Interviewer: The target is a flavodoxin-like domain-containing protein from Bacteroides: MRTKLLCLLLSVIGLCSCNSTSAQKHPQTSNATPRKSLVVFFSWGGNTRAVAEKISYLTGAEGFELKLAVPYTTDRDEIEEIAKREVRDKYKPELASLPQNIEQYDVIYIGSPCWFNTLATPVRTFLSTVDLSGKKIVPFMTHGGSRMGQSVQTIRRLATKANVTEGLAIRESNASNADNEILAWLKKHNLIK

The starting minibinder is: MTLAEIKEKMREYRDEFYDKNGDVYGVYTAEQAKEFVEEAKKIAGDKYDELLKIAYEEYAQEDEDEDEEDGREKNLFMRFKAFIS

A model of the two together, with the target as the first chain:
């Protein structure tokens, strides 16, 4: 009862009454308060990391790489078998850490390689553990041919109260050279100017 | 053909299918899913029963809960996409 009103009184920023609509407090303001964004991603072979770093550079978003409590093998044949099993079993591998203060971010980019037509399983753990209610979720995938797969549907199922956008699919062989494709996509979706 | 050769031909068809139908969100109609499954059957030929067994036994997907006729073909479509991923 008092909480909402007291928070509104004491915390101008905390008036996170900005249910995305906090602009009421400044009658003259012609622009919204700058929003914070975060890039959360998992990368096994470095391709998703390369795309994540470009998004961070272009948007100013902070980056957070998901790391497993027990690292995966570096052997390509072994990881393929692990990924196949973990996706089949809907496994949630333990993460070494989670990003802190998720509430401060309005836009969260979620990046993954495409494993067997869906998200890599470390991203499943993240989505199952962190409350993303009300956030704008912007997916991006690196792939060898599967493009987005079922990734957007998987994210919507796991983060049911988030606003999940269309995703960006980057062919893994092009991940290091995708700057213009990423920039064009960010502009198309009004994620940068 | 071997299963490995079938897999590779299905990957080639997947690329054509995406070029024709798009792949943003991975959302396809039941008719598009049926088209894919029918082409996979043609590609697999006399190994189609083996492909089905592999798809159902090894490639579970989150959206398997649907029991509808359209849901079965969409489920199989997703399993085939996982097989060729």

Designer: Every structure and outcome here is a computed prediction, not a measurement.

Interviewer: Which direction does binding move with Q61V?

Designer: Sharply upward, in the prediction. The binder's loop residue Gln61 only grazes target Lys90 and Phe116, whereas Val61 makes a backbone hydrogen bond to Lys90. Branched valine may steady the loop. This becomes the running best.

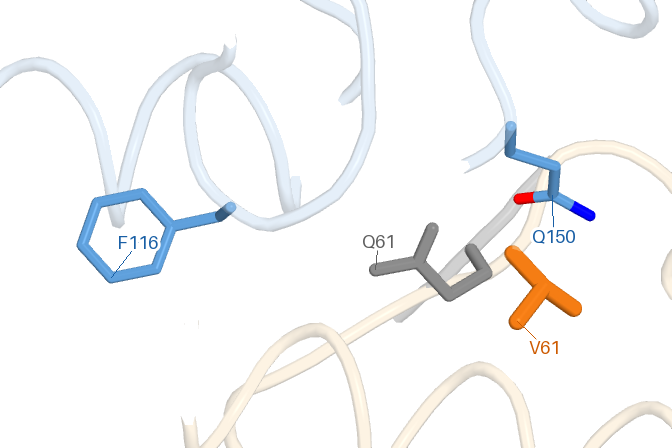
Q61V near target Phe116 and Gln150, with the old side chain gray, the new one orange and target residues blue. Here and below, any dashes link polar atoms that lie close in one sampled model; the discussion ignores those that don't recur across predictions.

Interviewer: How do R14Y and V24E affect the favourability of binding?

Designer: It is predicted to rise, and both are kept. In helix 1, Tyr14 adds target Ser146 to arginine's contact with Gly145. Loop residue Val24 has no steady partner, but Glu24 forms a salt bridge with target Lys188 and hydrogen bonds with Trp185, His189 and the Gly167 backbone, perhaps offsetting the like charge of Glu166. Neither replacement can be credited alone.

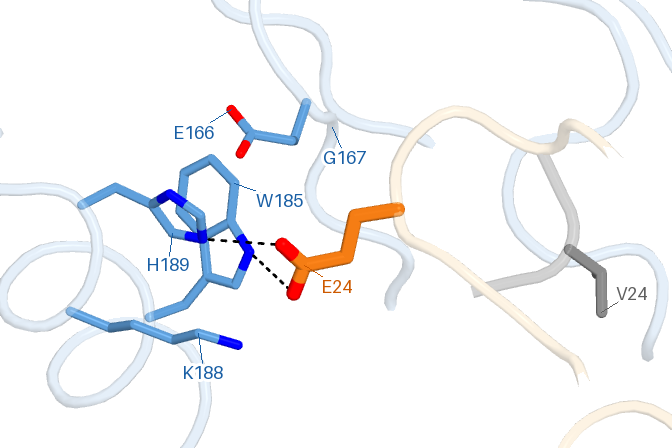
V24E among target Glu166, Gly167, Trp185, Lys188 and His189, with the old binder overlaid on the new pose.

Interviewer: Do M78Y and S85L improve binding?

Designer: No, predicted binding is far worse. In helix 4, either residue at 78 lies against target Gln150. The binder's terminal Ser85 hydrogen-bonds to target Ser146 and the backbone of Phe116 and Asn117, while leucine merely rests against Gly145 and Ser146. Losing those bonds plausibly contributes.

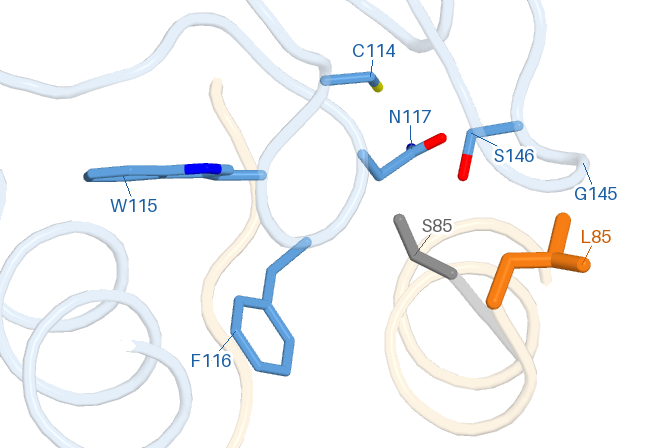
S85L beside target Phe116, Asn117, Gly145 and Ser146.

Interviewer: Might the design with G26S and M78N bind more poorly?

Designer: No, similar binding is expected. Loop position 26 only brushes the target as either glycine or serine. Asn78 keeps methionine's contact with target Gln150 and adds a hydrogen bond to Asn117, but the pair brings no net benefit, so the running best stands.

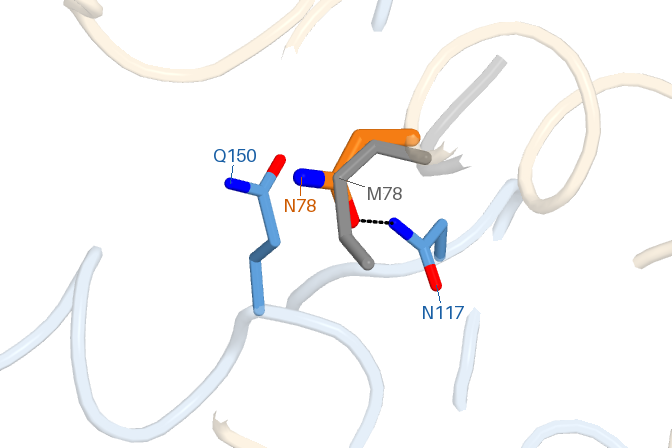
M78N beside target Asn117 and Gln150.

Interviewer: Is binding better after Y59F and M78Q, or not?

Designer: Far better, as modelled, and both join the running best. Loop residue Phe59 lies against target Lys84 and Phe116 as tyrosine does, so the hydroxyl seems dispensable. Gln78 retains the contact with target Gln150 and adds hydrogen bonds to Asn117, including through backbone. Its longer reach may suit this polar site better than asparagine's, though its share of the gain is unknown.

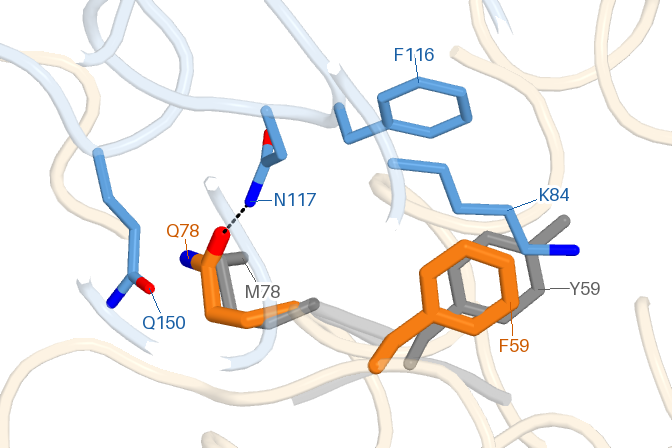
Y59F and M78Q with target Lys84, Phe116, Asn117 and Gln150.

Interviewer: Which way does binding move with E62H?

Designer: Steeply downward, in the prediction. Loop residue Glu62 forms salt bridges with target Arg124 and Arg157 and a hydrogen bond with Thr154. With histidine, the binder cannot be placed reliably, suggesting that those arginines need a negative partner.

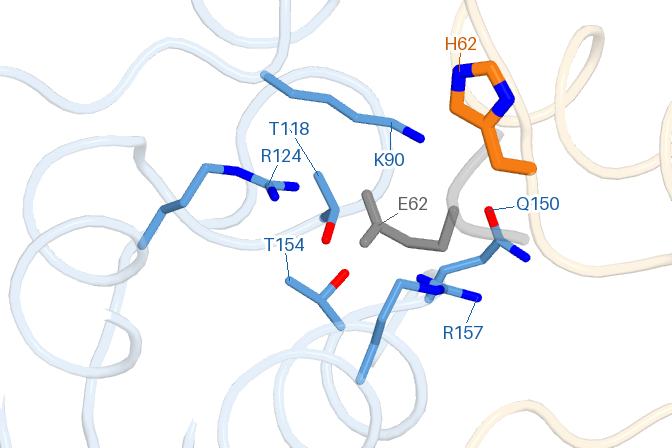
E62H overlaid on the earlier pose, near target Arg124, Gln150, Thr154 and Arg157.

Interviewer: What happens to the favourability of binding with Y25R and Q78K?

Designer: It is computed to fall greatly. Loop residue Tyr25 lies against target Arg156, Thr165 and Glu166, hydrogen-bonding to the last. Arg25 still touches Glu166 but brings positive charge near Arg156, while Lys78 loses the bonds to target Asn117. Either could be responsible.

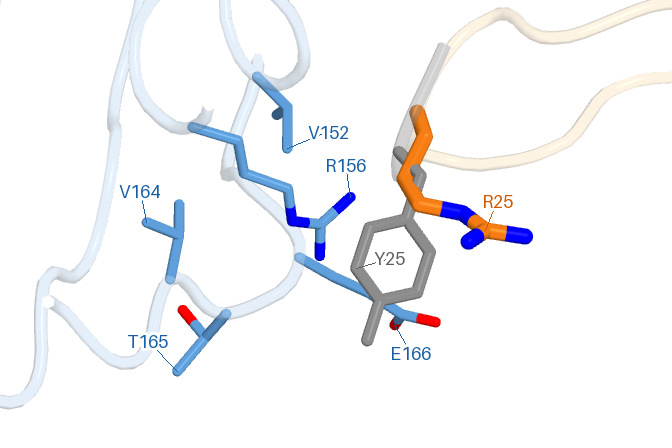
Y25R near target Arg156, Thr165 and Glu166.

Interviewer: Do Y18N and A82Y improve binding?

Designer: No, modelled binding is much worse, and the pose changes. Tyr18 in helix 1 rests against target Arg147; Asn18 instead bonds to Asn117 and the Ser146 backbone. Ala82 in helix 4 skims target Phe116 and Asn117, whereas Tyr82 meets Leu6. New hydrogen bonds in a different pose need not mean progress.

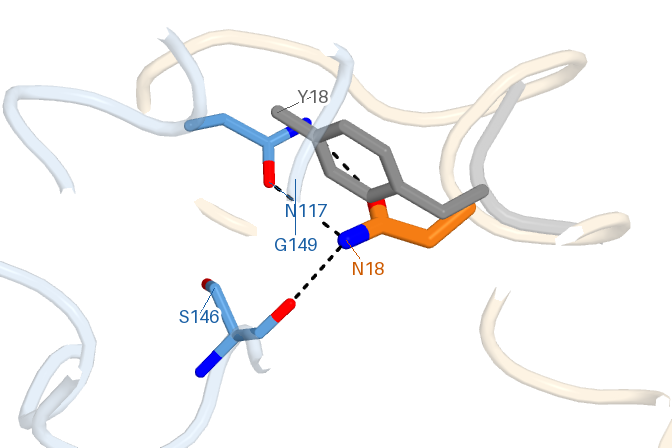
Y18N near target Asn117, Ser146 and Gly149, with the old binder overlaid on the new pose.

Interviewer: Might the D63Y design bind more poorly?

Designer: Yes, far poorer binding is expected. Loop residue Asp63 forms a salt bridge with target Arg157. Neutral tyrosine cannot supply that, which may be why no dependable pose emerges.

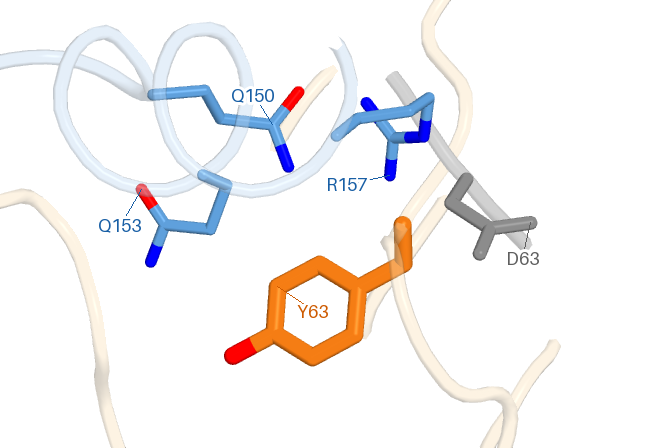
D63Y overlaid on the earlier pose, near target Gln150, Gln153 and Arg157.

Interviewer: Is binding better after A82L, or not?

Designer: It is predicted to be far worse, with the binder's placement uncertain. Ala82's faint contacts with target Phe116 and Asn117 don't explain that. Since the Tyr82 design also suffers, there may be little room here.

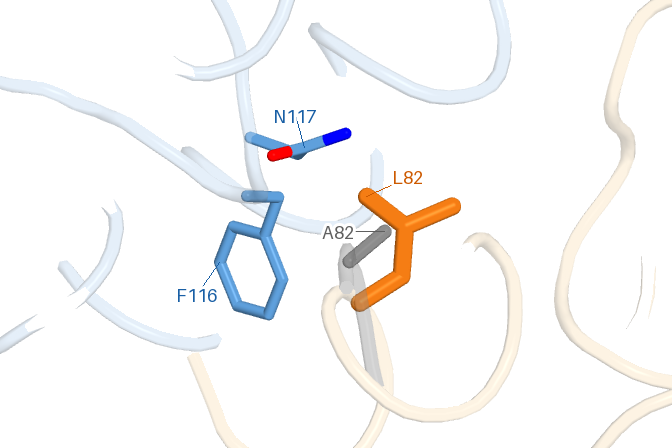
A82L beside target Phe116 and Asn117.

Interviewer: Where does binding go with E24H and V61D?

Designer: Far downward, as computed. His24 has no lasting contact, giving up glutamate's salt bridge to target Lys188 and its hydrogen bonds. Asp61 bonds to target Gln150 in place of valine's link to Lys90. The lost network at 24 is a likely contributor.

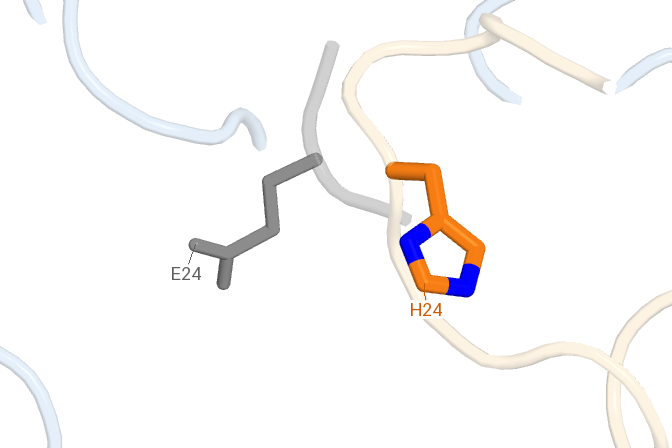
E24H with the old binder overlaid on the new pose and no target residue close enough to draw.

Interviewer: How is the favourability of binding affected by E58D and K81R?

Designer: It goes down in the prediction. Asp58 in helix 3 preserves the salt bridge to target Lys84. Arg81 in helix 4 keeps lysine's bond to target Asn117 and also reaches Ser146 and Gly149. The cost may lie elsewhere, as binder Glu24 loses its bonds to target Gly167 and Trp185.

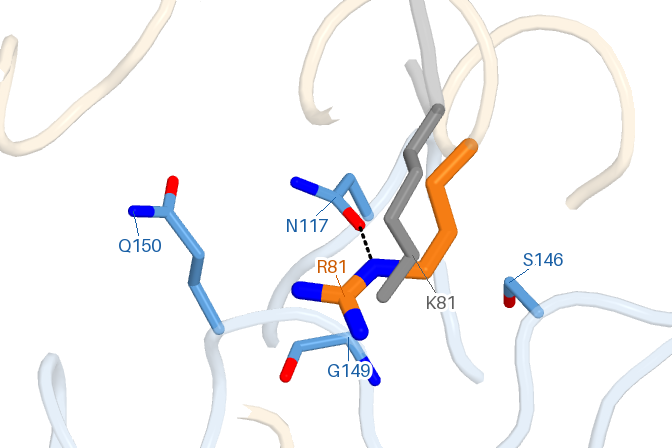
K81R near target Asn117, Ser146, Gly149 and Gln150.

Interviewer: Do E62Y and Q78Y improve binding?

Designer: No, predicted binding is much worse, in a different pose. Tyr62 sits against target Lys84 and Phe116, without glutamate's salt bridges. Tyr78 touches target Asn117 without glutamine's hydrogen bonds. Aromatic packing seems a poor substitute for these polar contacts.

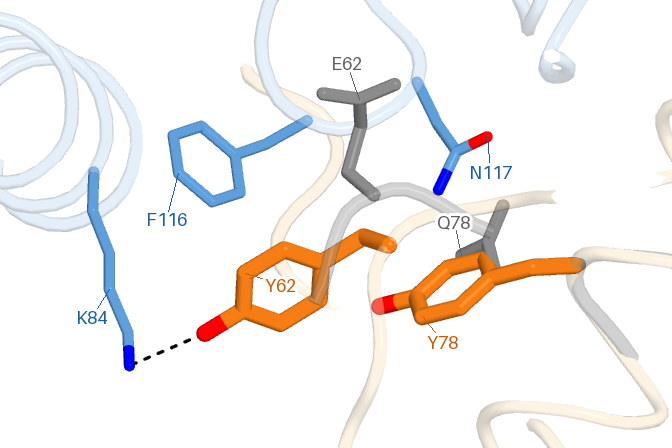
E62Y and Q78Y near target Lys84, Phe116 and Asn117, with the old binder overlaid on the new pose.

Interviewer: Might the design with Y25E and K81Q bind more poorly?

Designer: Yes, much poorer binding is expected. Glu25 gains a salt bridge to target Arg156 but loses tyrosine's hydrogen bond to Glu166, now a like-charged neighbour. Gln81 still bonds to target Asn117. With both charges flanking binder position 25, either charge there may meet repulsion.

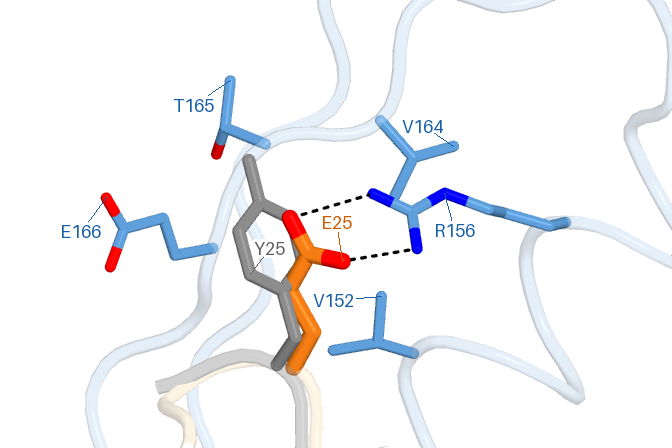
Y25E near target Val152, Arg156 and Glu166.

Interviewer: Is binding better after Y14L and Y25K, or not?

Designer: Not better; it is modelled as far worse. Leu14 loses tyrosine's packing against target Ser146 and only skims Gly145. Lys25 hardly reaches target Glu166, giving up the ring's broad contact. Both sites may prefer a flat aromatic surface.

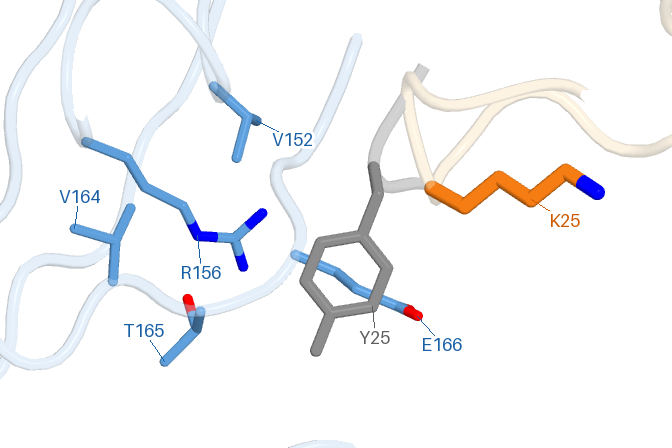
Y25K near target Arg156, Thr165 and Glu166.

Interviewer: Which direction does binding move with Y14N and F59W?

Designer: Sharply downward, in the prediction, with no trustworthy pose. Asparagine may be too small to replace Tyr14 against target Ser146, or tryptophan too bulky for Phe59's place against target Lys84 and Phe116. There are no new contacts to decide between them.

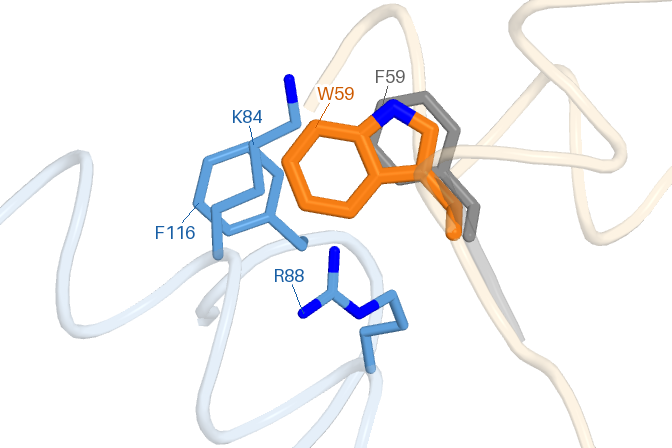
F59W overlaid on the earlier pose, near target Lys84, Arg88 and Phe116.

Interviewer: Which design is best overall?

Designer: The one carrying Q61V, R14Y, V24E, Y59F and M78Q, which has a confidently modelled interface and is predicted to bind far better than the start: MTLAEIKEKMREYYDEFYDKNGDEYGVYTAEQAKEFVEEAKKIAGDKYDELLKIAYEEFAVEDEDEDEEDGREKNLFQRFKAFIS

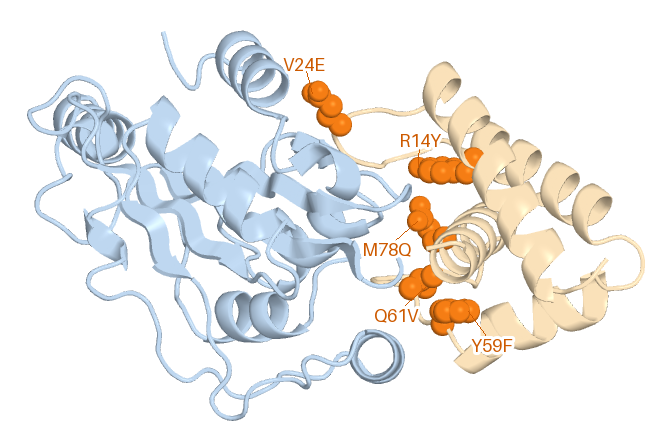
The final complex, with the target pale blue, the binder pale orange and side chains that differ from the start as orange spheres.

Interviewer: What does this target want from a binder?

Designer: The predictions favour acids facing its basic residues: binder Glu62 and Asp63 at target Arg157, Glu62 also at Arg124, and Glu24 at Lys188. Binder Asp15 pairs with target Arg147 and Arg171, though it is never varied.

They favour aromatic rings at binder positions 14, 18, 25 and 59, valine at 61, and hydrogen-bonding Gln78, Lys81 and Ser85 around target Asn117. They disfavour losing the acids at 24, 62 or 63, placing charge at 25, and adding bulk at 82. Only positions 61, 62, 63 and 82 are changed alone, so the other preferences are less certain.